# A nanobody against a DUF6869 domain, step by step

The target is a DUF6869 domain-containing protein from Falsigemmobacter, and the sequence used here may cover just one domain of it.

Target sequence: MSSVIPRTLVATVLGVAPEALPPGDLPVGRLAARLLTFLSESFASEGASPHPEAWTFALYGTLVSDHPELALATLLEMTAQITRFEEAELIASGPLDEFLNAGSAPALLPRIEAAAQASPRFAFLLSGVSPEGSAGTPFWKAIRALGAAAPEPDDLEG

The site is a largely helical surface with adjoining loops, mixing hydrophobic, small polar and acidic side chains. The binder is a nanobody of 119 residues, numbered sequentially along the chain as shown, without an antibody numbering scheme.

Starting design: QVQLVESGGGLVQPGGSLRLSCAASGSLSSNAIVGWYRQAPGEQRESVASMLGGRIANYADSVKGRFTISRDNAKNTVALQMNSLKPEDTAVYYCHALDLRGGKVNDYWGQGTQVTVSS

The two are predicted to dock like this:
């Protein structure tokens, strides 16, 4: 079952009228794909012009704070879609780091645990993120434990 | 703002070793991706090695087993140990840091250091 981001939520976050957006709700799979494109291409960009997908990271940031279940769903979709090891690094360094270090994340620990048990890739990504604050919290002890047993993926190129 | 300054380049014979170092001034996230790129004359810049979180390292196929990236967070430095050097490794080597905090992509490059592998 695929999660969607309601068109009205997208409009609100972006500060536009819903009629200015394409019709329909935004599937998290599409957000995930466009966010990966942004991360991959901004890294290689000369930096003179805003990337056309820059809105995705801004939207994602608001989902982290206000709709964290949708942020997690987006992370899991990104994790499922990658084919290159460099993409895994970008997820961990950017959107996963932002999510795990957000005040909203501890409430989702059971879902994070379930996701890590179901996805060796996701568990591996958890191993790559350090706390920005205290490492001694129950949340961060749990995150570290989930990542500690995760083998490096063998199905990513590069 | 972050500034990156490389050192440790030079001339070395095939089979030799060099250690490159990159000092970062300013604040980099511990979750920033740090790494090394290289560019030989007439070629495009290519990734050599990258590191996330002091744990996750990635290497170009051409350098696996010969090069090792490391990060010292206390000294805010990134190093590239290069062993078994080949003439094909001759290039300008650039330190790179990618900081994704705050929903922005912040891309920092050093000025480069020359590595020459020649008999």
């Amino acid at each position: 079952m695929s999660s969607v981001i309601p068109r009205t939520l997208v409009a609100t976050v972006l500060g536009v009228a819903p009629e200015a957006l394409p019709p329909g709700d935004l599937p998290v799979g599409r957000l995930a794909a466009r966010l990966l494109t942004f991360l991959s291409e901004s890294f290689a960009s000369e930096g003179a012009s805003p990337h056309p997908e820059a809105w995705t990271f801004a939207l994602y940031g608001t989902l982290v704070s206000d709709h964290p279940e949708l942020a997690l769903a987006t992370l899991l979709e990104m994790t499922a879609q990658i084919t290159r090891f460099e993409e895994a690094e970008l997820i961990a360094s950017g959107p996963l780091d932002e999510f795990l270090n957000a005040g909203s994340a501890p409430a989702l620990l059971p879902r994070i645990e379930a996701a890590a048990q179901a996805s060796p890739r996701f568990a591996f990504l958890l191993s790559g993120v350090s706390p920005e604050g205290s490492a001694g919290t129950p949340f961060w002890k749990a995150i570290r434990a989930l990542g500690a047993a995760a083998p490096e993926p063998d199905d990513l190129e590069g | 703002q972050v500034q990156l300054v490389e050192s440790g380049g030079g001339l070395v014979q095939p089979g030799g070793s060099l250690r490159l170092s990159c000092a970062a001034s300013g604040s980099l996230s511990s979750n920033a991706i740090v790494g090394w790129y290289r560019q030989a004359p007439g070629e495009q810049r290519e990734s050599v090695a990258s590191m996330l979180g002091g744990r996750i390292a990635n290497y170009a196929d051409s350098v696996k087993g010969r090069f090792t990236i490391s990060r010292d967070n206390a000294k805010n430095t990134v190093a590239l140990q290069m062993n078994s050097l080949k003439p094909e490794d001759t290039a300008v080597y650039y330190c790179h840091a990618l900081d994704l905090r705050g929903g922005k992509v912040n891309d920092y490059w050093g000025q480069g250091t020359q590595v020459t592998v020649s008999s």

All structures and outcomes here are computed predictions, and real binding may differ.

At the start, the binder's CDR1 uses N31 to hydrogen bond with target S93, D97 and S130, while its I33 rests on target E89, L90 and S93. CDR2 lies against target F85, A92, F124 and G128, and CDR3 against target F38, L39, S42 and F43. Each step mutates the working design, the best binder so far, and is compared with it.

Step 1. N58R, in CDR2, scores above the starting design. The asparagine only packs against target F85. Arginine keeps that contact and reaches farther, forming a salt bridge with target E152 and a hydrogen bond to the backbone of target G158. A long, positive side chain probably suits this acidic edge of the site. R58 is carried into the working design.

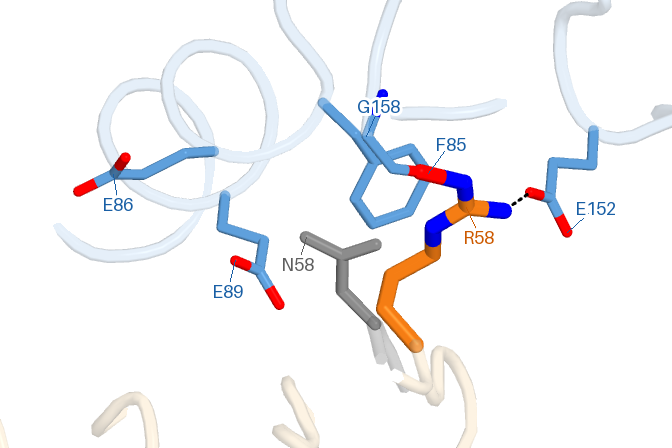
N58R with target F85, E152 and G158, showing the old side chain in gray, the new one in orange and target residues in blue. The close-ups each come from a single predicted structure, whose polar contacts are dashed; the discussion ignores those that don't recur across predictions.

Step 2. N31Q in CDR1, G53T in CDR2 and L100T in CDR3 together score far below the working design. The variant cannot be placed reliably on the target, so only the old contacts can guide us. Binder N31 hydrogen bonds to target S93, D97 and S130, an arrangement that a longer amide might not fit. Binder G53 grazes target G128 and S130, perhaps with little room for a side chain, and binder L100 lays a hydrophobic surface on target S93 and G94. Any of the changes could be responsible, and all are dropped.

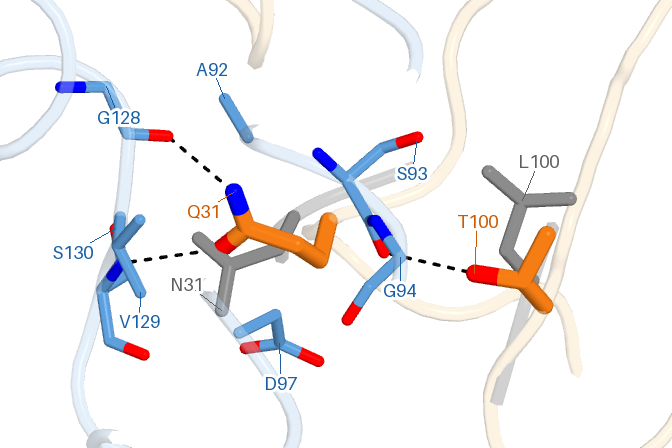
N31Q and L100T with target S93, G94, D97 and S130.

Step 3. With S29L and S30T in CDR1 and R55L in CDR2, the variant scores about level with the working design. Binder position 29 goes from brushing target D97 to having no lasting contact, and T30, like the serine before it, only skims the loop around target S130. Binder R55 lies against target R144, positive beside positive, whereas leucine packs on target G128. Removing that pairing sounds helpful, but the combination brings no net gain and is not kept.

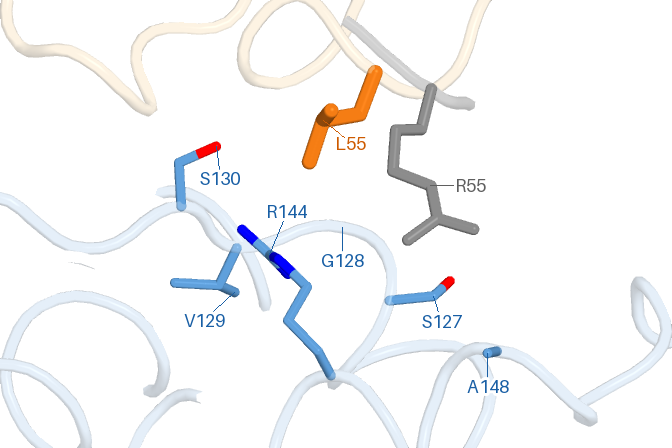
R55L with target G128 and R144.

Step 4. S30N in CDR1, R55F in CDR2 and L98F in CDR3 score above the working design. Where serine hardly reaches target S130, binder N30 hydrogen bonds to the backbone of target P131 and, through its own backbone, to target E132. Binder S29 and N31 also gain hydrogen bonds to that glutamate. Binder F55 leaves target R144 for G128, and binder F98 spreads over target S42, F43 and L90, where leucine meets only F43. Some contacts go, including the hydrogen bond from binder S50 to target E89. Better polar pairing and broader packing may both contribute, and all three mutations are kept.

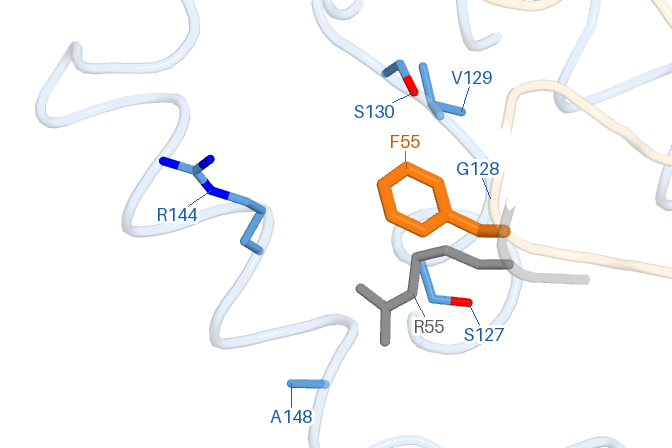
R55F with target G128 and R144.

Step 5. F98M, in CDR3, scores below the working design. Methionine still touches target F43 but gives up S42 and L90, while nearby binder L100 trades target L39 for S93. This single change suggests that a broad, rigid ring spans the patch better than a flexible chain does. F98 stays.

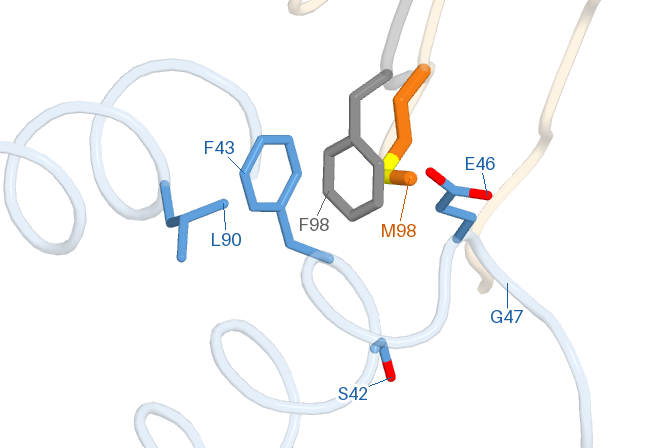
F98M with target S42, F43 and L90.

Step 6. The CDR3 mutation L100V also scores below the working design. Leucine packs on target L39, F57 and G94, and valine keeps the first two while exchanging G94 for F38. Elsewhere, the binder gains packing on target F43 and A44, but its N31 loses the backbone hydrogen bond to target S93. The shorter side chain may let the binder settle differently, at a cost to CDR1. Leucine is retained.

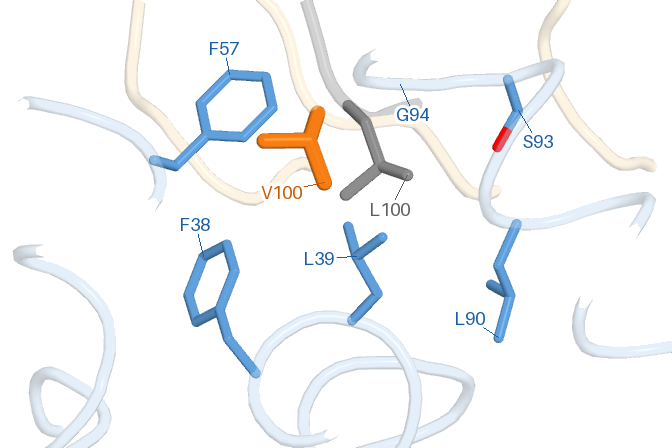
L100V with target F38, L39, F57 and G94.

Step 7. N30R, in CDR1, scores far below the working design. The asparagine's hydrogen bonds to target P131 and E132 give way to a salt bridge with target D97, a hydrogen bond to the backbone of target S130 and packing on E132. These look attractive, but the binder as a whole now sits differently, so they cannot be read as additions to the old interface. The compact amide seems to fit the existing arrangement better, and N30 remains.

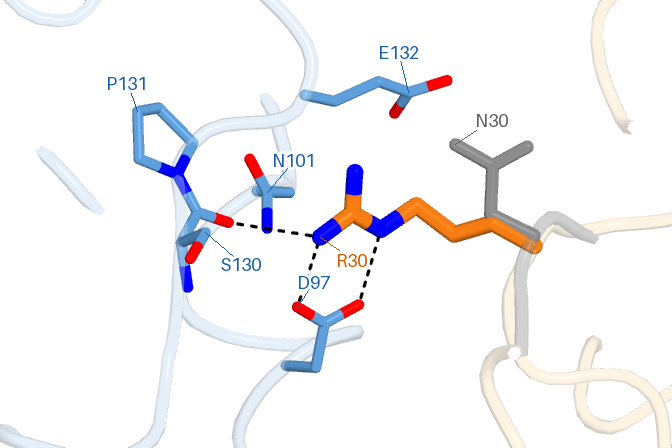
N30R with target D97, S130, P131 and E132, the old binder laid onto the new pose.

Step 8. D107H, in CDR3, scores far above the working design. The aspartate presses against target E46, putting two negative charges together. Histidine still packs on E46, adds target F43 and hydrogen bonds to the backbone of target S42. Binder I33 gains contact with F43 too. The likely explanation is that one change both relieves repulsion and supplies a ring able to pack and hydrogen bond. H107 joins the working design.

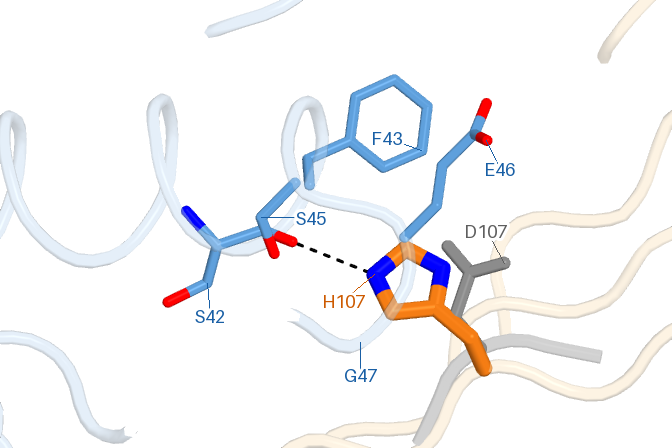
D107H with target S42, F43 and E46.

Step 9. F98D, G103E and H107F, all in CDR3, score far below the working design, and the variant has no dependable docking position. F98D puts a charge where a ring covers target F43 and L90. G103E adds another where glycine just brushes target F57, and H107F removes the polar ring that bonds to the target S42 backbone. Each is a plausible liability, especially extra negative charge against an acidic target, but their effects cannot be separated. None is kept.

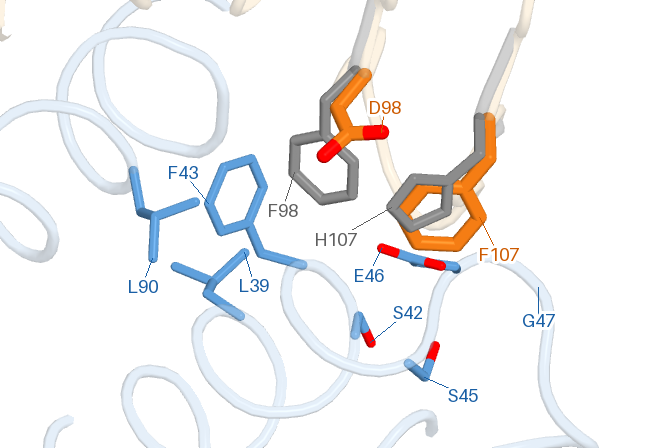
H107F and F98D with target S42, F43, E46 and L90, the variant laid onto the earlier design's pose.

Step 10. On its own, G54R in CDR2 scores far below the working design. Glycine lightly touches target S127 and G128, while arginine brings a positive charge near target R144. Next door, binder F55 loses its packing on target E89, A92 and L125, although binder I56 gains F124. In this version of the loop, the disturbance to F55 may matter more than the charge itself. The mutation is set aside.

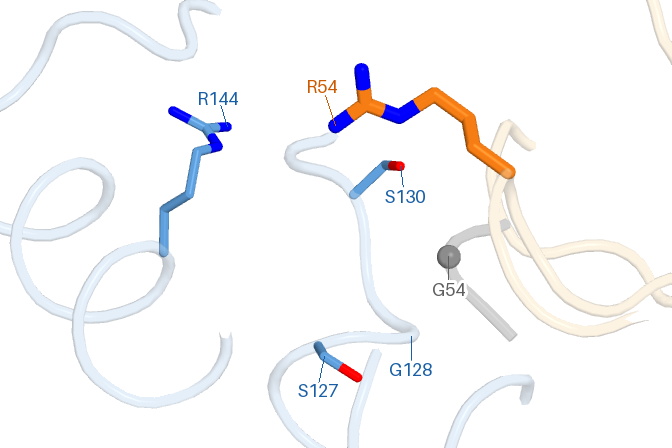
G54R with target S127, G128 and R144.

Step 11. H96L, in CDR3, scores below the working design. Histidine makes only a glancing contact with target F43, and leucine has no persistent contact at all. Binder H107 even gains a hydrogen bond to the F43 backbone. The contacts do not explain the drop, and H96 stays.

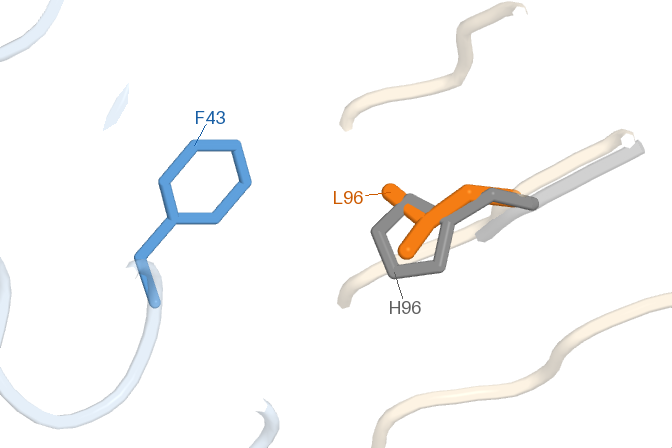
H96L with target F43.

Step 12. G54R and I56P in CDR2, with V105A and N106T in CDR3, score above the working design. Binder P56 packs on target F124 and E152, where isoleucine only grazes F85 and E152. Binder A105 keeps target F38 but lets go of S42, position 106 has no regular contact before or after, and binder L100 regains target S93. Binder R54 is still near target R144, so that pairing cannot alone account for step 10. This time binder F55 keeps its packing, perhaps because proline shapes the loop to accommodate the arginine. No variant isolates that effect, and all four mutations go forward.

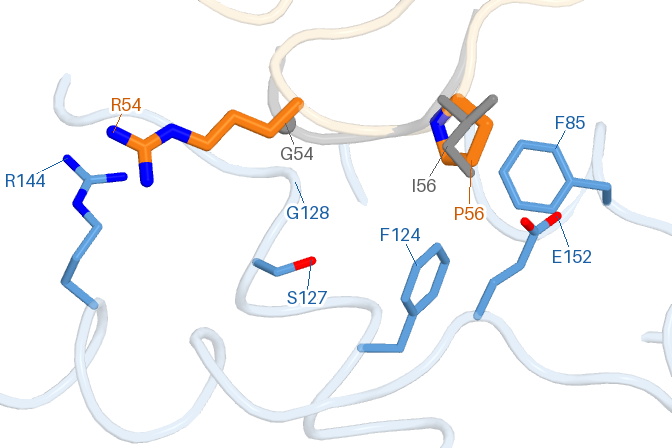
I56P and G54R with target F85, F124, R144 and E152.

Step 13. H107Y, in CDR3, scores below the working design. Tyrosine preserves the packing on target F43 and E46 and adds G47, but it lacks histidine's hydrogen bonds to the backbone of target S42 and E46. Farther away, binder G102 gains a backbone hydrogen bond to target E98, while binder R101 loses its salt bridge to target E132 and binder F55 slips off target F85. A ring alone appears insufficient here, so histidine is retained.

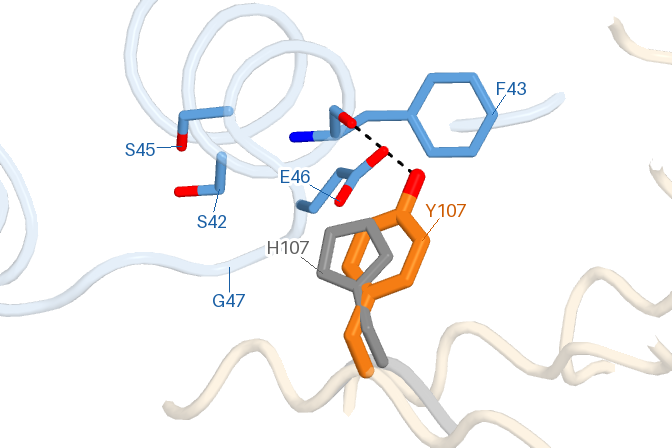
H107Y with target S42, F43, E46 and G47.

Step 14. The CDR2 mutations F55L, P56G and R58D score below the working design. Leucine holds on to target E89, F124, L125 and G128 but loses F85 and A92. Glycine abandons proline's packing on target F124 and E152, and aspartate leaves target F85, scarcely reaching G158. A more flexible loop and a negative charge near the target's acidic edge could both be costly. The set is discarded.

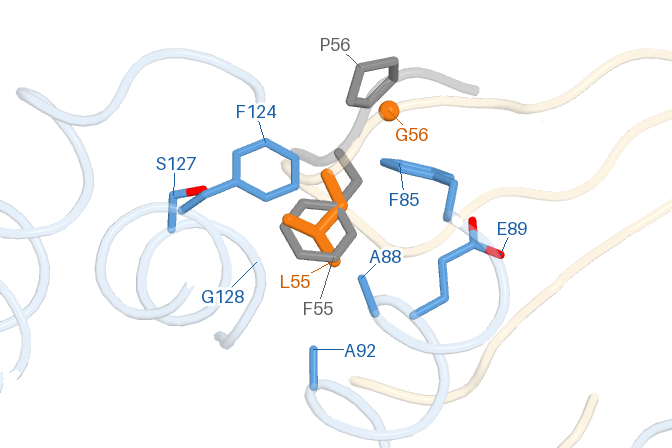
F55L and P56G with target F85, E89, A92 and F124.

Step 15. F55L alone scores about the same as the working design. Leucine packs on target E89, F124, S127 and G128, giving up F85, A92 and L125. Its neighbours may compensate, since binder L52 gains target G128 and binder R54 forms a backbone-to-backbone hydrogen bond with target S127, though a few more distant contacts are lost. The drop in step 14 therefore probably involves P56G, R58D or the combination. With no gain from leucine, F55 stays.

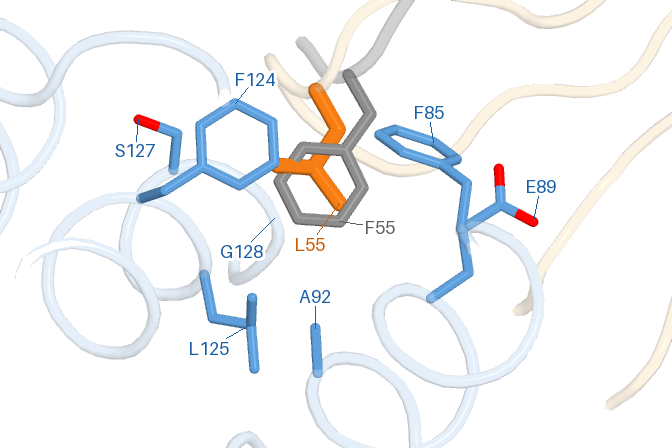
F55L with target F85, E89, F124, S127 and G128.

Step 16. A32G in CDR1, with K104Y and H107E in CDR3, scores below the working design. Binder positions 32 and 104 remain only marginally in touch with target S93 and F57, respectively. Binder E107 leaves histidine's partners, target S42, F43 and E46, and instead packs on target A44 and hydrogen bonds to the backbone of A44 and S45. Across the interface, binder N30 loses its bonds to target P131 and E132. An acid at 107 is a reasonable suspect given step 8, but the other mutations may contribute. None is carried forward.

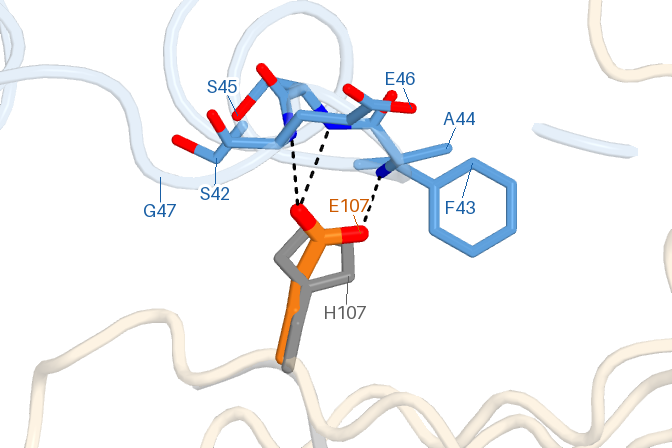
H107E with target S42, F43, A44, S45 and E46.

Step 17. L52A, in CDR2, scores roughly even with the working design. Leucine packs on target E89, A92 and S93, and alanine reaches only E89. Meanwhile binder R54 gains packing and a backbone hydrogen bond at target G128, and binder F55 picks up target A88. The loop seems able to make up for the smaller side chain, but nothing is gained and L52 remains.

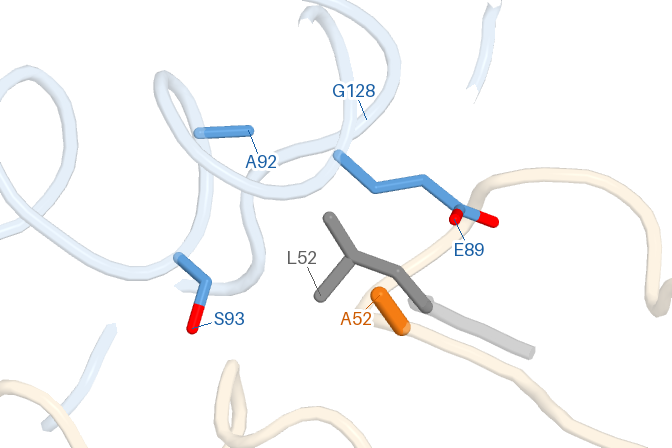
L52A with target E89, A92 and S93.

The best design overall is the one from step 12. It scores far above the start, and its interface is predicted with confidence. It carries S30N, G54R, R55F, I56P, N58R, L98F, V105A, N106T and D107H.

Final design: QVQLVESGGGLVQPGGSLRLSCAASGSLSNNAIVGWYRQAPGEQRESVASMLGRFPARYADSVKGRFTISRDNAKNTVALQMNSLKPEDTAVYYCHAFDLRGGKATHYWGQGTQVTVSS

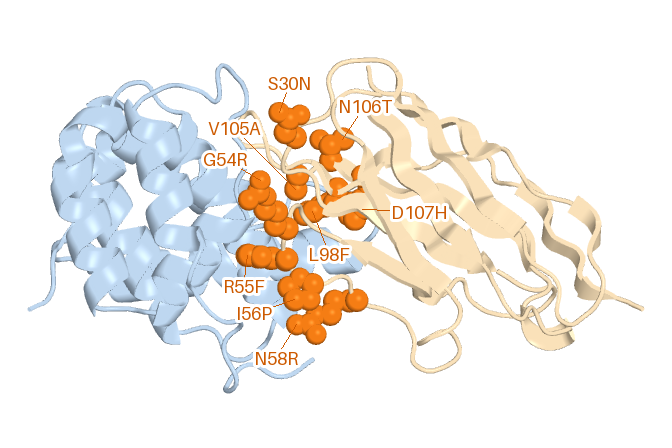
The whole final complex, with the target in pale blue, the binder in pale orange and side chains that differ from the start as orange spheres.

In CDR3, the predictions favor phenylalanine at binder position 98, spanning target S42, F43 and L90, and leucine at 100, against target L39, F57, S93 and G94. Methionine and valine, respectively, score below them. The largest gain comes from histidine at binder position 107, which both packs and hydrogen bonds to the target backbone near E46. Binder H96 is also preferred to leucine, for no evident reason.

In CDR1, the favored arrangement has short amides at binder positions 30 and 31, bonding to target S93, D97 and the S130 to E132 loop, with binder I33 packed on target F43 and L90. In CDR2, it has a hydrophobic residue at 55, either phenylalanine or leucine, against target F124 and G128. Proline at 56 belongs to a successful combination, and arginine is preferred to asparagine at 58 beside target F85, although its early salt bridge is absent from the final model. Binder position 52 tolerates a smaller side chain.

The predictions argue against an acid at binder position 107, tyrosine in place of its histidine, arginine at 30, and arginine at 54 without accompanying changes. They favor keeping the hydrophobic packing and the CDR1 hydrogen bonds intact together, since a new contact in one place often comes with a loss in another.